# A helical minibinder on acyl carrier protein

The starting design, a 64-residue minibinder, lays an arginine-rich first helix against an acidic stretch of acyl carrier protein, while its third and fourth helices cover a largely hydrophobic surface.

Target: MTTTADTILTEITGMLVEIVGDEFLLSEEVTMRTTFNEDLALESIEFVALAELLHHRYGSDVDLMGFLAEKDMDAILAMSVGELVTHIGRVTHTSLARAASASAPAAPAIPAAPSPSPTPAG

Starting binder: PPRPTIRERRLERRARLRGPRERYFFSFEYLMERIQRAIRRSSGETKEEVIRRVFAEVAREARR

Predicted structure:
Amino acid sequence: MTTTADTILTEITGMLVEIVGDEFLLSEEVTMRTTFNEDLALESIEFVALAELLHHRYGSDVDLMGFLAEKDMDAILAMSVGELVTHIGRVTHTSLARAASASAPAAPAIPAAPSPSPTPAG
Amino acid sequence: PPRPTIRERRLERRARLRGPRERYFFSFEYLMERIQRAIRRSSGETKEEVIRRVFAEVAREARR
Repeated sequence: MTTTADTILTEITGMLVEIVGDEFLLSEEVTMRTTFNEDLALESIEFVALAELLHHRYGSDVDLMGFLAEKDMDAILAMSVGELVTHIGRVTHTSLARAASASAPAAPAIPAAPSPSPTPAG
Repeated sequence: PPRPTIRERRLERRARLRGPRERYFFSFEYLMERIQRAIRRSSGETKEEVIRRVFAEVAREARR
């Protein structure tokens, strides 16, 4: 049984293999702690390509640019795959939960404390 | 270390194919520098809009 984070990590790993190709040939494991710059030596164009694949796969709600905008440049340079996985999980889970409950005539405000976000997204 | 990491293999390949200045221009560090400069020079744009604009620039340069 796969968790949402594990599923997203697997998908991101596949995107990285597609972008990087031969250098990534399944000989190394990508984990939540793997960093884009220090461990993978990702280039600017490869990170941009990853952003495009993420947009295509997860939709406009997973906006890497918005996520990066929350960080200073040192934090972006040190960013791990796991930080991205966690972000995608939160945004995807929230989007599905919001869509599911948007038809309810109940709460006027989004942050209703007793409303959990139990979306089986993966 | 007896086996090269992904990082080591990628850096070695790049060193064979590109000079040091070209390697820097494609680096993640340079991307951050471009973004930071663009943020400092921007007026009226959000940080997200600046990042998106710089990413679009990088994508166009790569498609030459």

All structures and effects here are computed, not measured. Each design modifies the template, meaning the best binder so far, and changes always refer to binder residues.

## Glu29 to Trp

Glu29, in helix 3, hydrogen-bonds to target Asn37 and touches target Leu77. With Trp, the binder is predicted to bind more loosely. The ring keeps the leucine contact but loses the hydrogen bond, which may explain the cost.

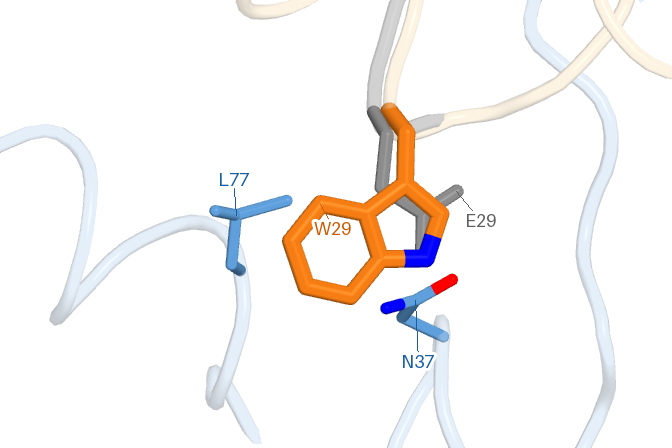
Glu29 (gray) to Trp (orange), with target Asn37 and Leu77 in blue. Only one of the repeated predictions is pictured each time, with dashes for its possible hydrogen bonds; the discussion ignores those that don't recur across predictions.

## Phe28 to Met

Phe28, also in helix 3, lies against target Asn37, Phe47, Ile76 and Leu77. The prediction, in short, is better binding. Met keeps the first two contacts and trades the others for target Glu43; a flexible chain perhaps fits more easily than a ring. This becomes the template.

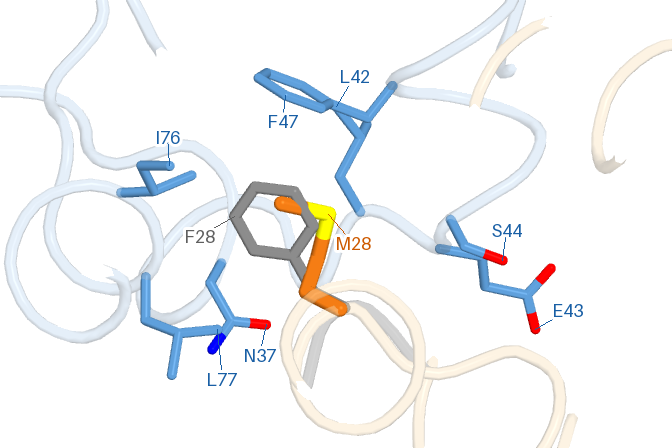
Phe28 to Met, with target Asn37, Glu43 and Phe47.

## Met28 to Gln

Gln replaces the Met lying against target Asn37, Glu43 and Phe47. As a result, predicted affinity is lost. Gln hydrogen-bonds to the backbone of target Leu42, but that probably fails to repay the cost of burying an amide.

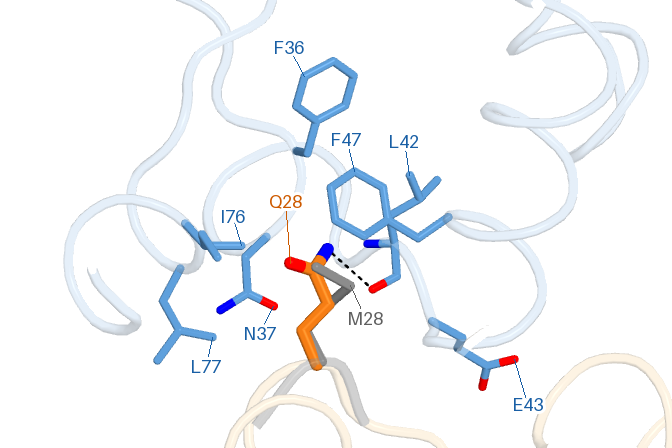
Met28 to Gln, with target Asn37, Leu42 and Phe47.

## Arg7 to Ala, Phe26 to Ile, Lys47 to Ser

Arg7 in helix 1 bonds to the target backbone at Asn37 and Glu38 and pairs with that glutamate. Phe26 in helix 2 meets target Glu43 and Ser44, and Lys47 in helix 4 bonds to the target backbone at Ala69 and Lys71. Compared with the template, this design gains predicted affinity, and all three changes carry forward.

Ala7 makes a backbone hydrogen bond with target Asp39, Ile26 preserves the backbone bonds to target Ser44, and Ser47 only grazes the target. Smaller side chains may seat more easily, but no single change can take the credit.

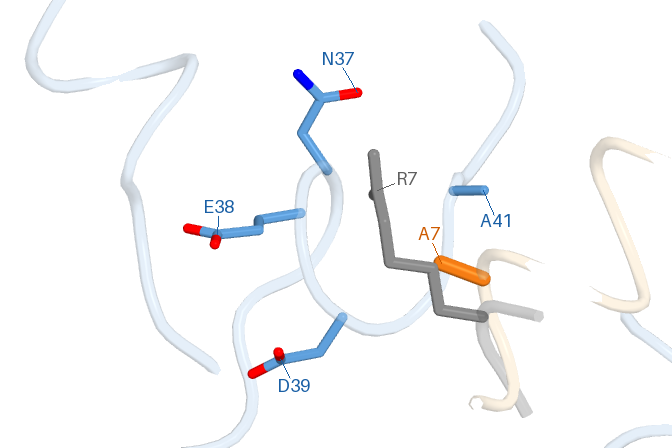
Arg7 to Ala, with target Asn37, Glu38 and Asp39.

## Met28 to Tyr

Met28 now rests on target Asn37 and Phe47. When Tyr is introduced, modelled binding weakens sharply. Tyr reaches further, to target Phe36 and Leu77, and bonds to the backbone of target Ile76. Extra contacts hardly explain a loss, though the bulky, polar-tipped ring may strain the fit.

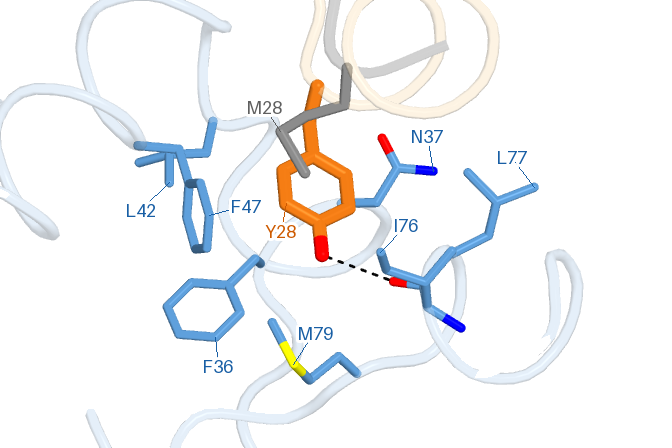
Met28 to Tyr, with target Phe36, Phe47 and Ile76.

## Ile6 to Tyr, Ile26 to Leu, Met28 to Tyr

Ile6, in helix 1, touches target Leu25, Glu29 and Leu40; Ile26 meets target Glu43 and Ser44; Met28 meets target Asn37 and Phe47. With these changes, the binder is expected to hold far more loosely. Tyr6 shifts toward target Phe24, Leu26 keeps the backbone bonds, and Tyr28 sits much as before. Having hurt alone, Tyr28 is the main suspect.

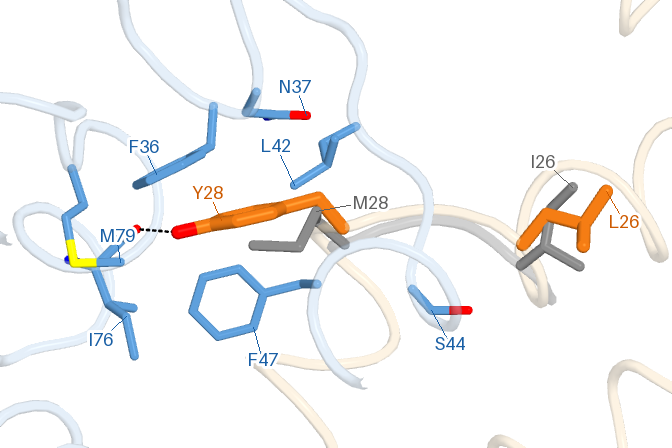
Met28 to Tyr and Ile26 to Leu, with target Ser44, Phe47 and Ile76.

## Ile6 to Tyr, Met28 to Tyr, Gln36 to Glu

The same two tyrosines now accompany a change at Gln36, which touches target Met73 from helix 3. The forecast is much worse binding. Glu36 keeps that contact, while Tyr28 again reaches target Phe36 and Ile76 and remains the likeliest cause.

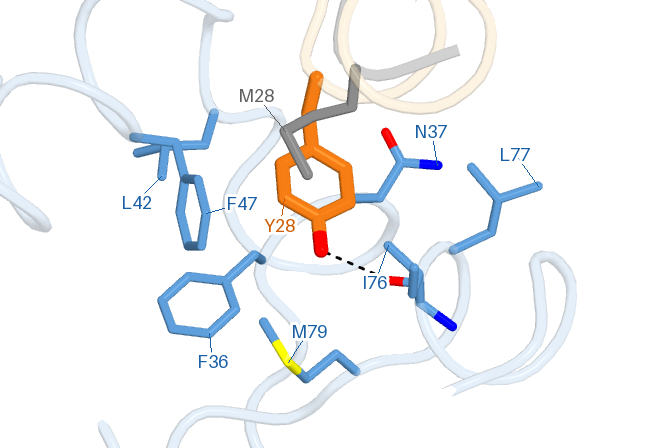
Met28 to Tyr, with target Phe36, Leu42 and Ile76.

## Leu11 to Arg, Met32 to Val, Ile39 to Leu

Leu11, in helix 1, covers target Ala41. In helix 3, Met32 touches target Met73, Ile76 and Leu77, and Ile39 has no steady partner. Computed affinity is neither gained nor lost, so the template stays. Arg11 still covers the alanine and adds bonds to the target backbone, Val32 keeps the same partners, and Leu39 brushes target Met73.

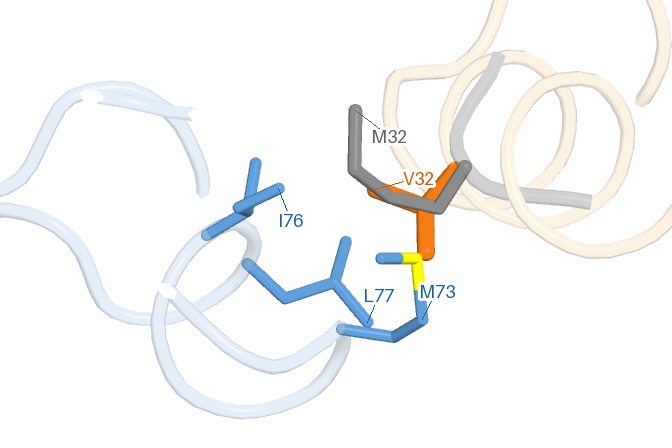
Met32 to Val, with target Met73, Ile76 and Leu77.

## Ala7 to His, Ile26 to Ser, Ser27 to Asn

Ala7 and Ile26 make backbone bonds with target Asp39 and Ser44 respectively, and loop residue Ser27 skims the latter. Against the template, this design shows a large loss of predicted affinity. All three new residues make only glancing contact. Losing those backbone bonds is a plausible cause, though the changes cannot be separated.

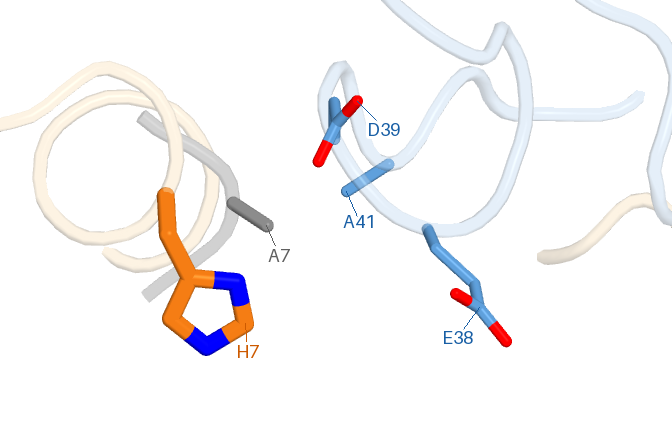
Ala7 to His, with target Glu38 and Asp39.

## Val50 to Thr

Val50, in helix 4, has no lasting contact with the target. With Thr, modelled binding is essentially unchanged, and Val is kept. Thr also stays clear of the interface, presumably why it matters so little.

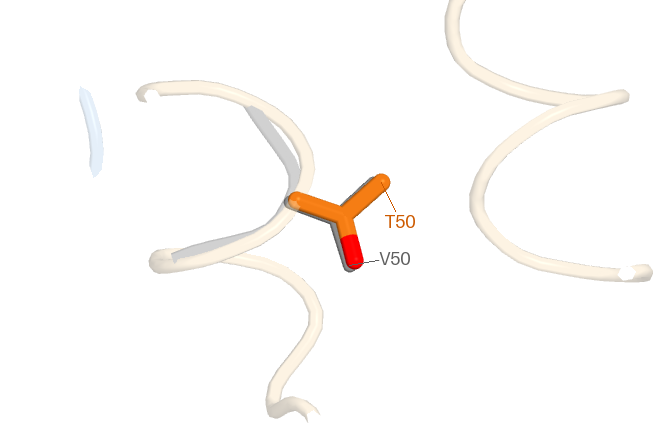
Val50 to Thr, with no target residue near enough to draw.

## Arg9 to Tyr, Ser27 to Asp, Leu31 to Ile

Arg9, in helix 1, bonds to the backbone of target Phe24. Ser27 grazes target Ser44, on which Leu31 of helix 3 rests. Once changed, the binder is predicted to bind far more loosely. It cannot be placed reliably, so contacts offer no explanation, although shifting charge toward negative may suit this acidic target poorly.

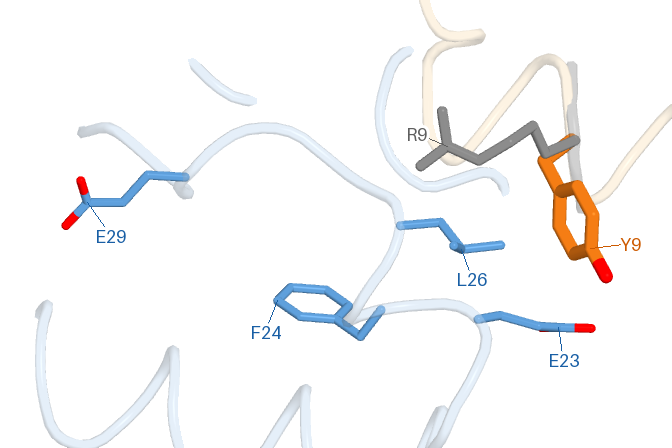
Arg9 to Tyr, with target Glu23 and Phe24.

## Ile6 to Tyr

Ile6, against target Leu25, Glu29 and Leu40, now changes alone. In brief, no change in binding is expected, and Ile stays. Tyr keeps both leucines and hydrogen-bonds to target Asp22, while Ala7 loses its backbone bond, perhaps an even trade. This further implicates Tyr28 in the earlier combinations.

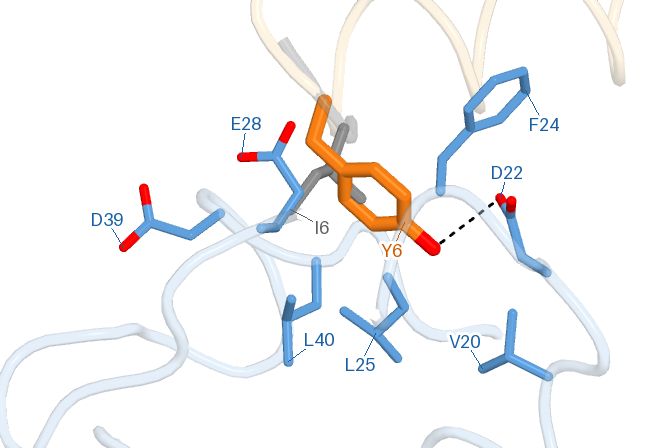
Ile6 to Tyr, with target Asp22, Leu25 and Leu40.

## Leu11 to Met

Leu11 sits on target Ala41. Swapping in Met neither adds nor costs predicted affinity, so Leu remains. Met covers the same alanine, apparently an equivalent hydrophobic contact.

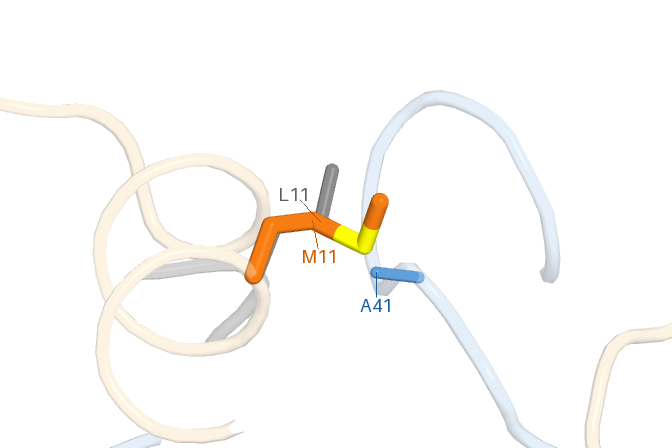
Leu11 to Met, with target Ala41.

## Leu31 to Phe

Leu31 leans on target Ser44. Relative to the template, the Phe design shows about the same computed affinity and is not retained. The ring also reaches target Val48, suggesting spare room with little reward for filling it.

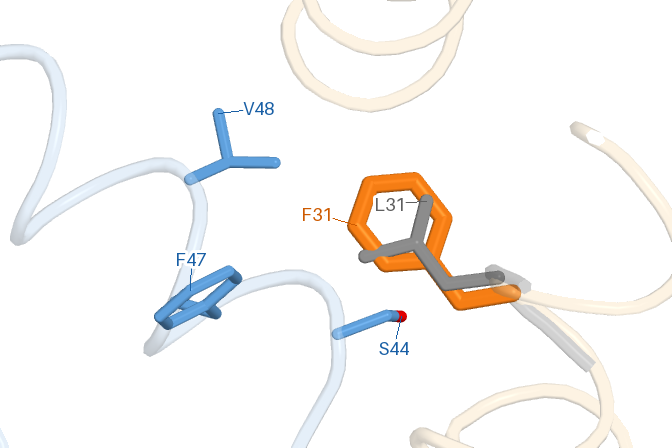
Leu31 to Phe, with target Ser44 and Val48.

## Leu11 to Phe

Here a ring replaces the leucine over target Ala41. Predicted binding is greatly weakened. Phe makes no stable target contact; it probably cannot settle onto the alanine as the more pliable Leu, Met and Arg do.

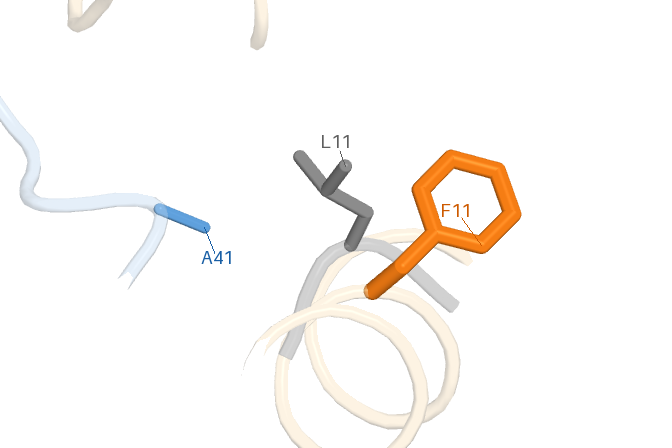
Leu11 to Phe, with target Ala41.

## Arg14 to Asn

Arg14, in helix 1, forms a salt bridge with target Glu43 and bonds to the backbone of target Ala41. With Asn, the binder is expected to hold much less tightly. Asn just brushes the glutamate, evidently lacking the reach and charge for those interactions.

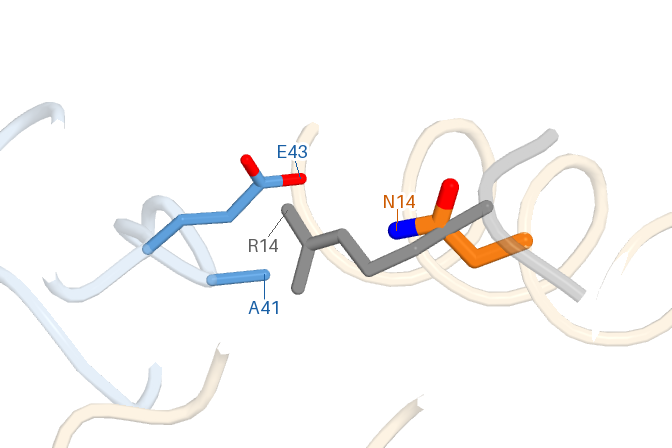
Arg14 to Asn, with target Ala41 and Glu43.

## Ala7 to Glu, Arg9 to Tyr, Glu29 to Ala

The original residues hydrogen-bond to target Asp39, Phe24 and Asn37 respectively. The computed verdict is far worse binding. The binder shifts and those bonds disappear: Glu7 loses steady contact, Tyr9 lies on target Val20, Phe24 and Leu40, and Ala29 keeps only target Leu77. Repulsion of Glu7 by the acidic surface may contribute, but no change is isolated.

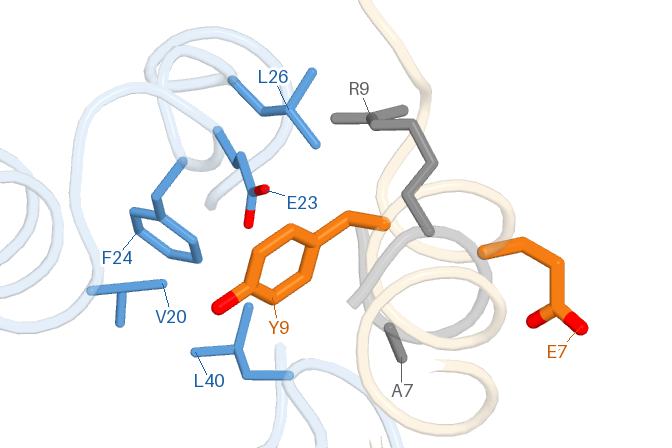
Arg9 to Tyr and Ala7 to Glu, with the old binder overlaid on the new pose near target Val20, Phe24 and Leu40.

## Arg13 to Ala, Ile26 to Leu, Ser47 to Val

Arg13, in helix 1, touches target Phe24, Ile26 meets target Glu43 and Ser44, and Ser47 grazes target Ala69. Predicted affinity comes out about even, and the template stands. Ala13 and Leu26 preserve the old contacts, which probably explains it, and Val47 settles against target Ala69.

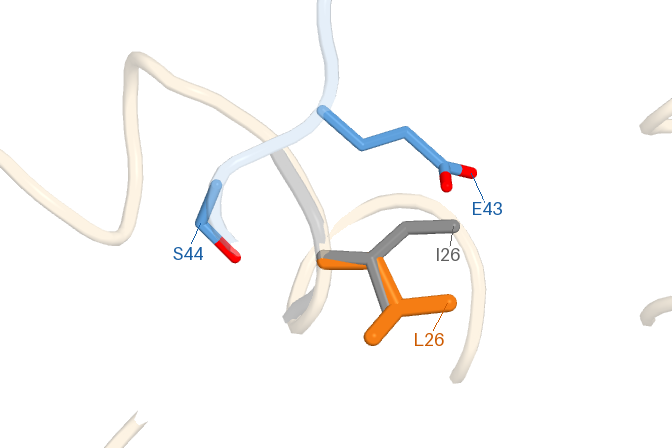
Ile26 to Leu, with target Glu43 and Ser44.

## What the target wants

The best design combines Phe28 to Met, Arg7 to Ala, Phe26 to Ile and Lys47 to Ser. Its interface is confidently modelled, and it is predicted to bind far better than the start.

Final binder: PPRPTIAERRLERRARLRGPRERYFISMEYLMERIQRAIRRSSGETSEEVIRRVFAEVAREARR

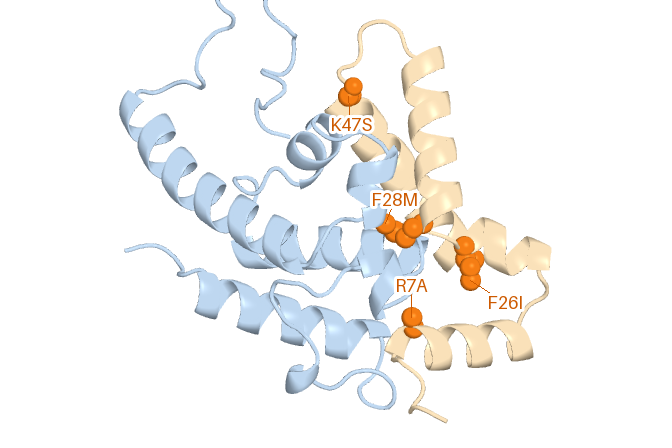
The final complex, with the target pale blue, the binder pale orange and changed side chains as orange spheres.

Along helix 1, the predictions favor Arg14 paired with target Glu43 and a flexible, nonaromatic chain at position 11 over target Ala41. Arg10 pairs with target Glu46 but is untested. Ala7 and Arg9 seem worth keeping, although their replacements fare badly only in combined designs.

In the middle, they favor Ile or Leu at position 26 with its backbone bonded to target Ser44, Met28 against target Phe47, and Glu29 bonded to target Asn37. Met32 and the unvaried Ile35, Ile51, Phe55 and Val58 cover the hydrophobic surface, while binder positions 6, 13, 31, 32, 47 and 50 tolerate some variation. The clearest things to avoid, by these predictions, are rings or a polar amide at 28, Phe at 11, Trp at 29 and a short neutral residue at 14.